Fitting a nanobody to a Streptomyces peptidase inhibitor

A surface that mixes exposed strand backbone, hydrophobic side chains and acidic groups poses a chemical problem: a binder must cover the greasy parts while replacing the hydrogen bonds that polar atoms make with water. Here that surface belongs to a family I36 peptidase inhibitor from Streptomyces sp. CB02923, and the binder is a nanobody. All structures are computed, and every binding outcome is a prediction drawn from them, not a measurement.

Target sequence: MGAGPALAAPGAYVTVGYGINACESGKLCLYKDVNHNSRATHAVMLTNRNVNSLSNYEFDNKASSYVNRSGRVVTLYKGQLHKGAEMTLDPGNRARVFPTGWDDTITSIKFH

Starting nanobody: QVQLVESGGGLVQAGGSLRLSCAASGRTSGLLMMAWFRQAPGKEREFVAAVSLFGGAYYADSVKGRFTISRDNAKNTVFLQMNSLKPEDTAVYYCAASRVLYEEHPEENFPYWGQGTQVTVSS

Here is the predicted structure of the unmutated complex.
Amino acid sequence: MGAGPALAAPGAYVTVGYGINACESGKLCLYKDVNHNSRATHAVMLTNRNVNSLSNYEFDNKASSYVNRSGRVVTLYKGQLHKGAEMTLDPGNRARVFPTGWDDTITSIKFH
Amino acid sequence: QVQLVESGGGLVQAGGSLRLSCAASGRTSGLLMMAWFRQAPGKEREFVAAVSLFGGAYYADSVKGRFTISRDNAKNTVFLQMNSLKPEDTAVYYCAASRVLYEEHPEENFPYWGQGTQVTVSS
Repeated sequence: MGAGPALAAPGAYVTVGYGINACESGKLCLYKDVNHNSRATHAVMLTNRNVNSLSNYEFDNKASSYVNRSGRVVTLYKGQLHKGAEMTLDPGNRARVFPTGWDDTITSIKFH
Repeated sequence: QVQLVESGGGLVQAGGSLRLSCAASGRTSGLLMMAWFRQAPGKEREFVAAVSLFGGAYYADSVKGRFTISRDNAKNTVFLQMNSLKPEDTAVYYCAASRVLYEEHPEENFPYWGQGTQVTVSS
């Protein structure tokens, strides 16, 4: 069994994937490339909990598109520990690219 | 669906070097983390080192500066270069792999395991 009884479904992790369907229901997903990695499989950061620093997942300053399937309001930050410039995502929001000045800048994540 | 086979273990004198290899076969695409753990007789299995598909490397404090982990993504193979070996490094060394990267690397985060290779460091 790939995910045996000793492993619970993780709340925050990175995998490789592409497209909207790589974003598990209940998660906020950040994609390494634009258009949800549609040109080629790449890193996807998934989380249903606050992330103080995306550097702990090798994903700091990497996000170029997103899907918010968490059902919650999510704030993305340019700084660690939920600091610096911020943008807020309503439930269901998704984007093939970030607004100008935000590509490859996301460093922390807070759920509301 | 993923098989991991270790090689390169053996007997070596203290201060010596040894290079372990682990080849992955089967459905190897997306093996984001590959790692080495070890278990000495009568002790719990402990983390040694891990390397991600993106090149990030992680080491237990007891091996930092002496061991180097690397991987060849084209061959789906991970290596552990062990230098300045000590008798305390004597253990069965296990290759492990995961399709996900978590913040920490306890053995519970790795679903795929090899059978192990013995490393014995004599004084």

Numbering runs sequentially along each chain, with no antibody scheme. Every edit is to the nanobody, and each mutant is compared with the baseline, the best design up to that point.

Would S52->A, in CDR2, be preferred over the starting design? No, the baseline is predicted to bind far better. S52 hydrogen-bonds to the target's E58, and alanine lacks the hydroxyl to do so. The mutant cannot be placed reliably on the target, which suggests that this small polar group helps anchor the loop.

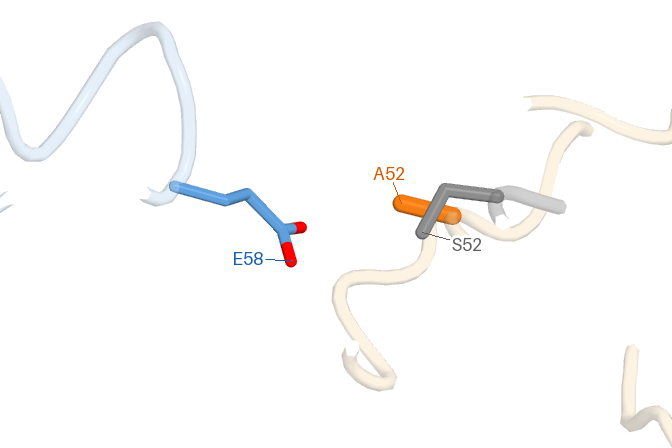
S52->A beside the target's E58, with the old side chain gray, the new one orange and target residues blue. Here and below, any dashes link polar atoms that lie close in one sampled model; the discussion ignores those that don't recur across predictions.

Does Y112->W, in CDR3, reduce affinity? No, predicted affinity stays about the same. Neither ring keeps lasting contact with the target, so the larger one has little to add.

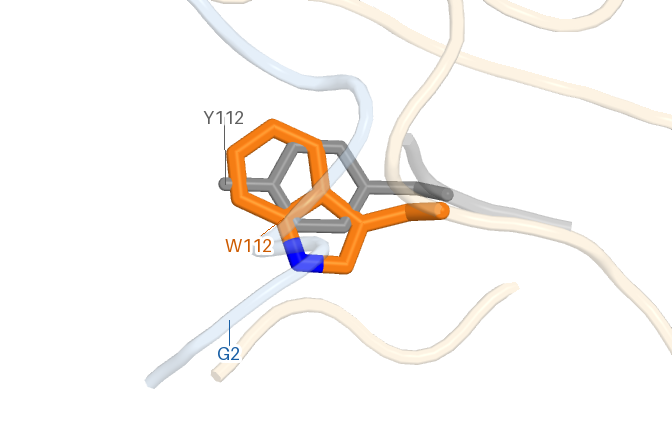
Y112->W with the target's G2.

Does binding rise after N109->W, in CDR3? No, it stays flat in the prediction. The asparagine has no consistent partner on the target, whereas tryptophan rests against the target's A8 and P10. Covering more of this loop is evidently not enough by itself.

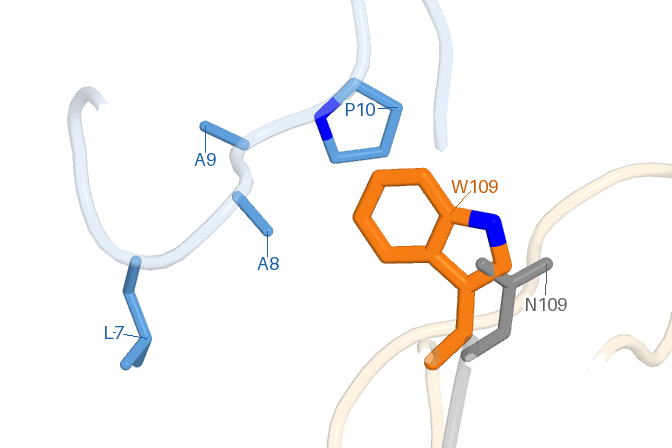
N109->W with the target's L7, A8, A9 and P10.

Does V100->I, in CDR3, improve the fit? No, modelled binding is essentially unchanged. Both branched hydrocarbons lie against the target's Y13, and the extra carbon finds no new partner.

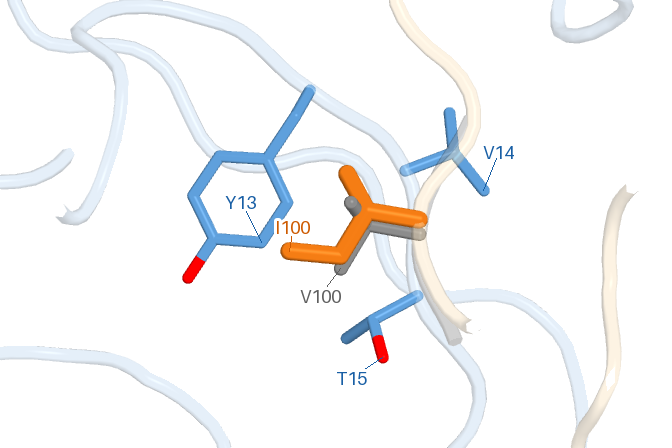
V100->I with the target's Y13, V14 and T15.

Does the V100->R mutant gain or lose affinity? It makes a large predicted gain. Valine only leans on the target's Y13. Arginine keeps that contact, hydrogen-bonds to Y13 and forms a salt bridge with the target's E24. A long chain with a positive tip seems well suited to an aromatic ring with an acid nearby. This mutant becomes the baseline.

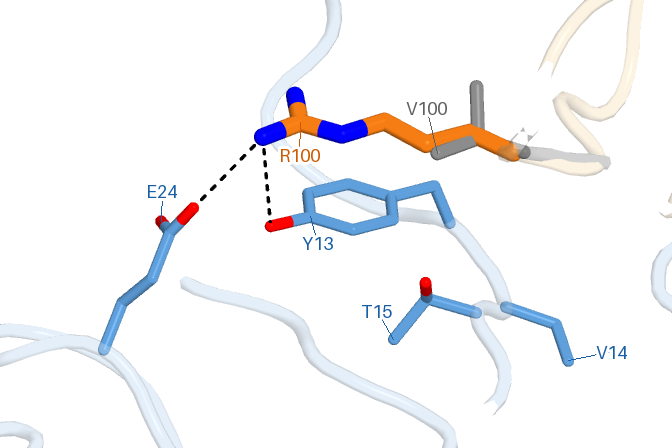
V100->R with the target's Y13, V14, T15 and E24.

Does S52->G weaken or strengthen the grip? It weakens the predicted grip. Glycine gives up the serine's hydrogen bond and only grazes the target's E58. The binder's L53 and F54 now bond to E58 through their backbone, and F54 lies against it, having left the target's A43. Meanwhile the binder's Y58 loses its hydrogen bond to E58, and R99 loses its backbone bond to the target's T15. The rearrangement apparently cannot make up for the missing hydroxyl, so S52 stays.

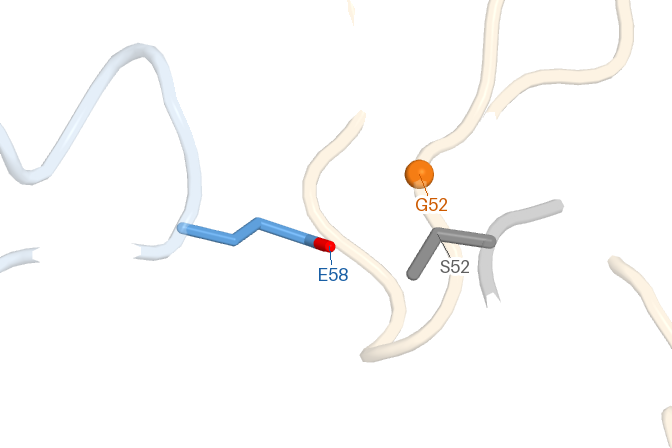
S52->G with the target's E58.

Would G56->R, in CDR2, be favored over the baseline? No, neither is predicted to bind better. Glycine makes a backbone hydrogen bond to the target's E58. Arginine instead bonds to the backbone of the target's S55 and lies along E58 without forming a salt bridge, while the binder's F54 loses contact with A43. Gains and losses may simply cancel.

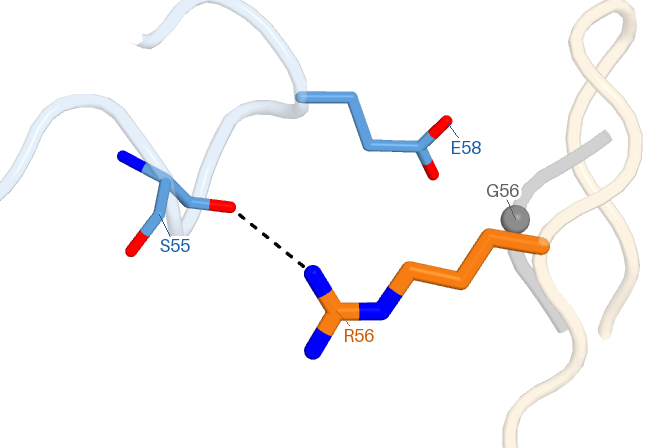
G56->R with the target's S55 and E58.

Does G55->L, in CDR2, lower affinity? No, computed affinity holds. Glycine just brushes the target's E58, and leucine finds no stable contact. The neighboring G56 loses its backbone bond to E58, which therefore looks dispensable.

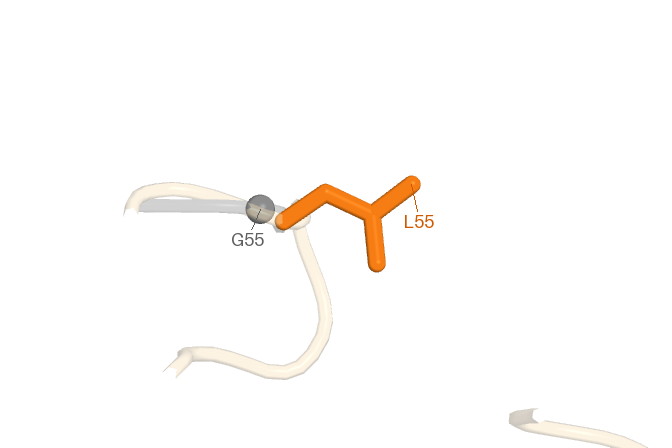
G55->L, with no target residue near enough to be drawn.

Does binding rise after L32->V, in CDR1? Yes, predicted binding rises. Leucine sits against the target's V14 and T15, while valine meets T15 and V16. The binder's F54 also gains contact with V14 and V16, so the shorter side chain may make room for that ring to settle onto the strand. The edit joins R100 in the baseline.

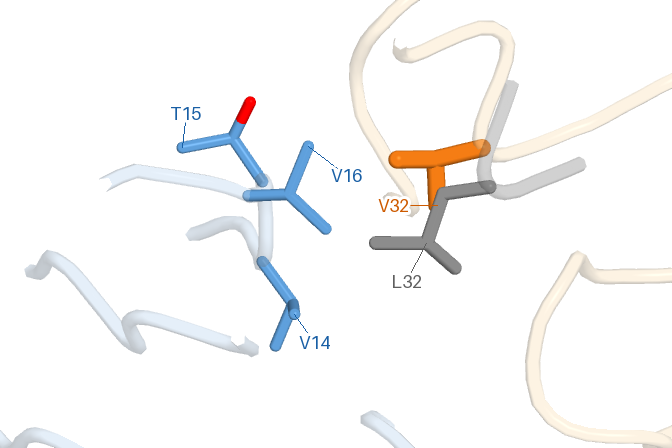
L32->V with the target's V14, T15 and V16.

Does Y102->W, in CDR3, make the surfaces match better? No, modelled binding worsens. Tyrosine rests on the target's P10 and Y13, and tryptophan keeps both while adding A12. The contacts do not explain the loss, though the bulkier ring may fit less comfortably. Y102 is kept.

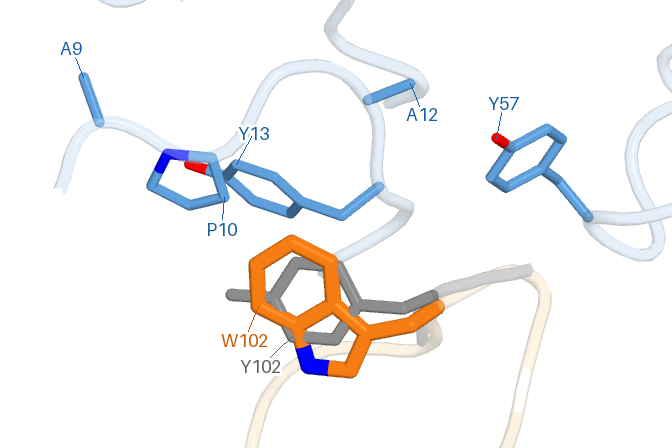
Y102->W with the target's A9, P10, A12, Y13 and Y57.

Does the R100->K mutant gain or lose affinity? Neither, as predicted affinity is conserved. Lysine still lies against the target's Y13 but lacks arginine's hydrogen bond to it and the salt bridge with E24. Those particular bonds thus seem less important than a long, flexible, positive side chain near the acid. Arginine remains in the baseline.

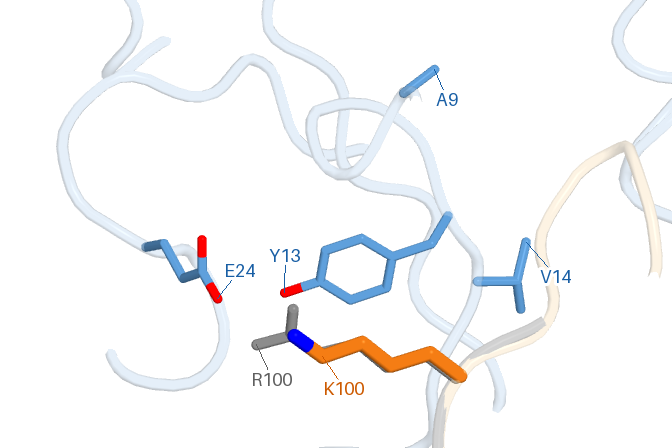
R100->K with the target's A9, Y13, V14 and E24.

Does E103->N, in CDR3, loosen or tighten the hold? Neither, according to the prediction. Glutamate touches and hydrogen-bonds to the target's N56 and Y57, whereas the shorter, neutral asparagine only rests against Y57. Perhaps those bonds do little more than repay the cost of taking a charge out of water.

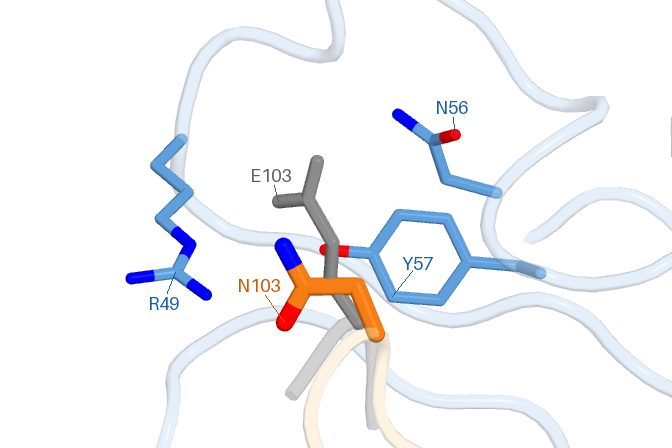
E103->N with the target's R49, N56 and Y57.

Would R100->W be preferred over the baseline? No, the baseline is predicted to bind far better. Tryptophan spreads over the target's A8, A9, P10 and Y13 but forms neither the hydrogen bond to Y13 nor the salt bridge with E24. Since lysine does without those bonds too, the likelier causes are the lost positive charge and the rigid bulk of the ring.

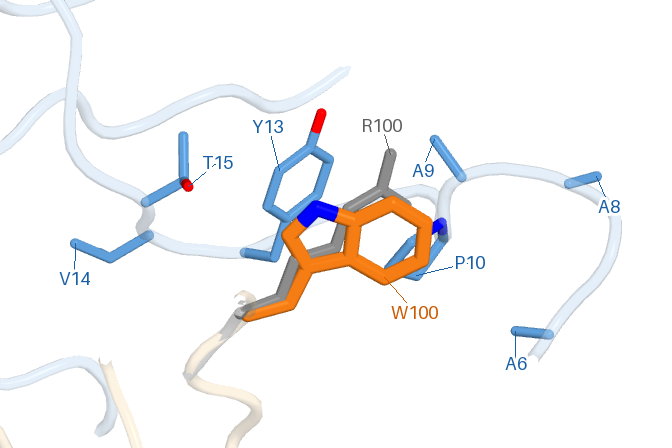
R100->W with the target's A6, A8, A9, P10, Y13, V14 and T15.

Does Y112->A reduce affinity? No, the predicted value hardly moves. Alanine, like tyrosine, keeps no regular contact with the target. With both larger and smaller side chains tolerated, this position appears to lie outside the working interface.

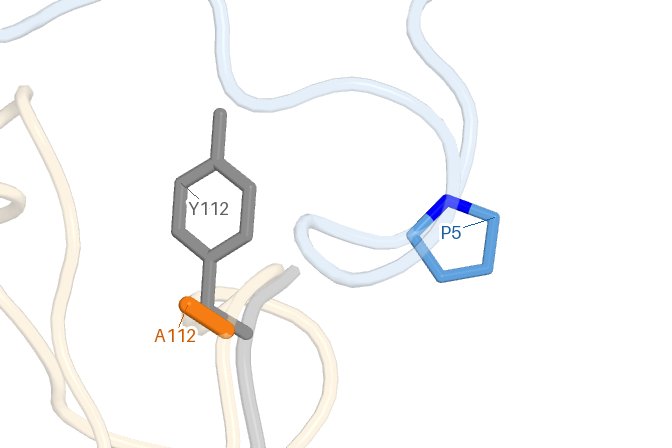
Y112->A with the target's P5.

Does binding rise after L101->F, in CDR3? No, computed binding stays level. Both residues touch the target's Y57 and E58 and make a backbone-to-backbone hydrogen bond with its V14. Phenylalanine also leans on V14, to no clear benefit. The backbone pairing survives the swap, and either hydrophobic side chain seems adequate.

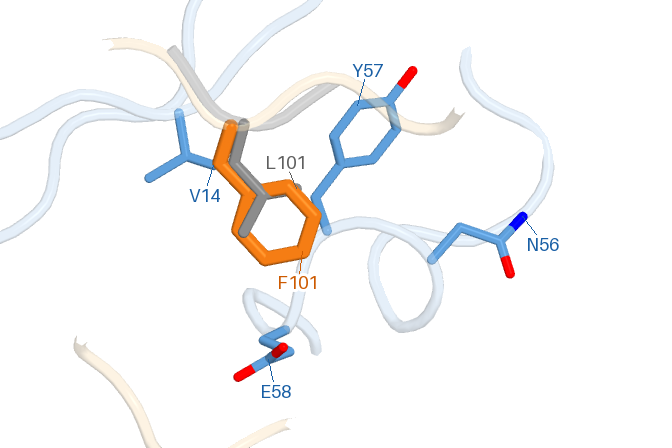
L101->F with the target's V14, N56, Y57 and E58.

Does L53->M, in CDR2, improve the fit? No, predicted binding is about the same. Leucine skims the target's V16 and the more flexible methionine settles against it, but this closer contact seems too minor to matter.

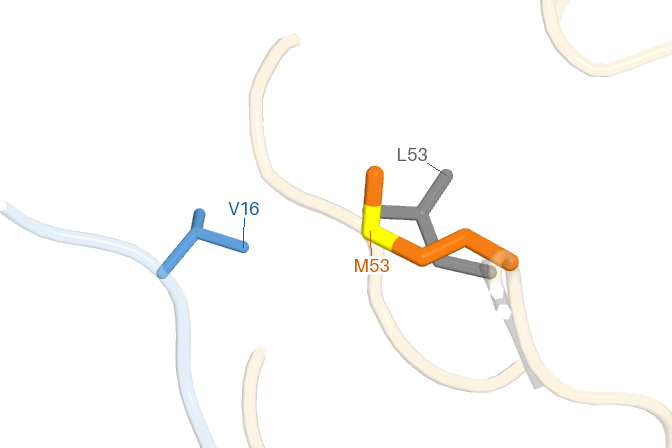
L53->M with the target's V16.

Does the Y102->D mutant gain or lose affinity? It loses affinity in the prediction. The ring's contact with the target's P10 and Y13 gives way to glancing contacts with P10, A12, R49, N56 and Y57, and the aspartate forms no salt bridge with R49. The binder's R100 picks up contact with P10 but loses its hydrogen bond to Y13. A short acid is probably poor cover for proline and tyrosine rings, so the baseline stands.

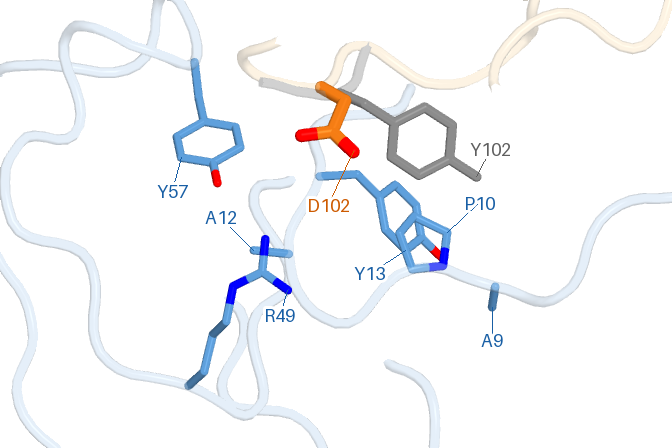
Y102->D with the target's A9, P10, A12, Y13, R49 and Y57.

Does F54->V, in CDR2, weaken or strengthen the grip? It is predicted to weaken it. Phenylalanine spans the target's V14, V16 and A43, while valine leaves that patch and only brushes E58. The binder's G56 also loses its backbone bond to E58, but that loss is harmless in G55->L, so the uncovered hydrophobic patch is the likelier cause. F54 is retained.

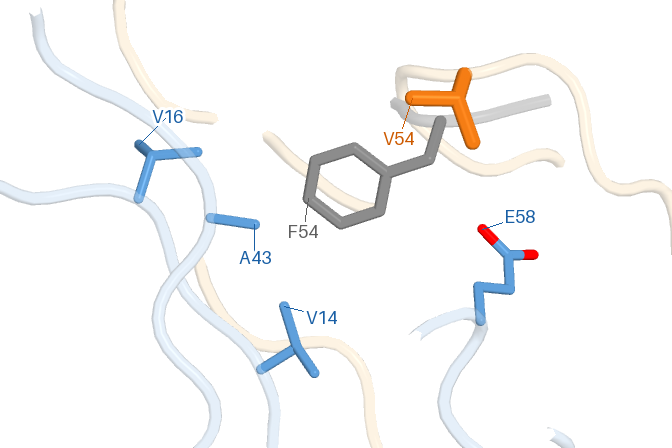
F54->V with the target's V14, V16, A43 and E58.

The best design overall carries L32->V/V100->R. It is predicted to bind far better than the starting nanobody, and its interface is modelled with confidence.

Final nanobody: QVQLVESGGGLVQAGGSLRLSCAASGRTSGLVMMAWFRQAPGKEREFVAAVSLFGGAYYADSVKGRFTISRDNAKNTVFLQMNSLKPEDTAVYYCAASRRLYEEHPEENFPYWGQGTQVTVSS

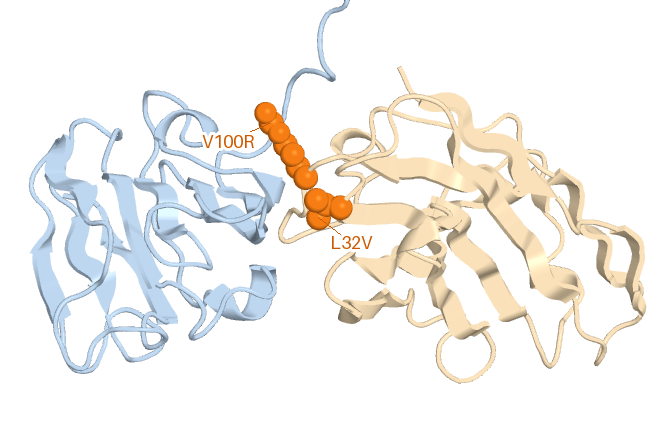
The final complex, with the target pale blue, the binder pale orange and the side chains that differ from the start as orange spheres.

What does this target want from a binder? The predictions favor a long, positive side chain at binder position 100, arginine or lysine, lying along the target's Y13 near E24. They favor serine at 52 to hydrogen-bond to the target's E58, which the binder's Y58 also engages. Over the target's strand they favor a compact valine at 32 together with phenylalanine at 54, covering V14, T15, V16 and nearby A43. At 102 they favor tyrosine against the target's P10 and Y13. The binder's R99 and L101 hold the strand through backbone bonds, with leucine or phenylalanine serving at 101.

The predictions argue against removing the hydroxyl at 52, shrinking 54 to valine, placing tryptophan at 100 or 102, or putting aspartate at 102. Binder positions 53, 55, 56, 103, 109 and 112 tolerate the edits tried without gaining from them. Extra contact alone is a poor guide here, and the modelled gains come where charge and size suit the neighboring target residues.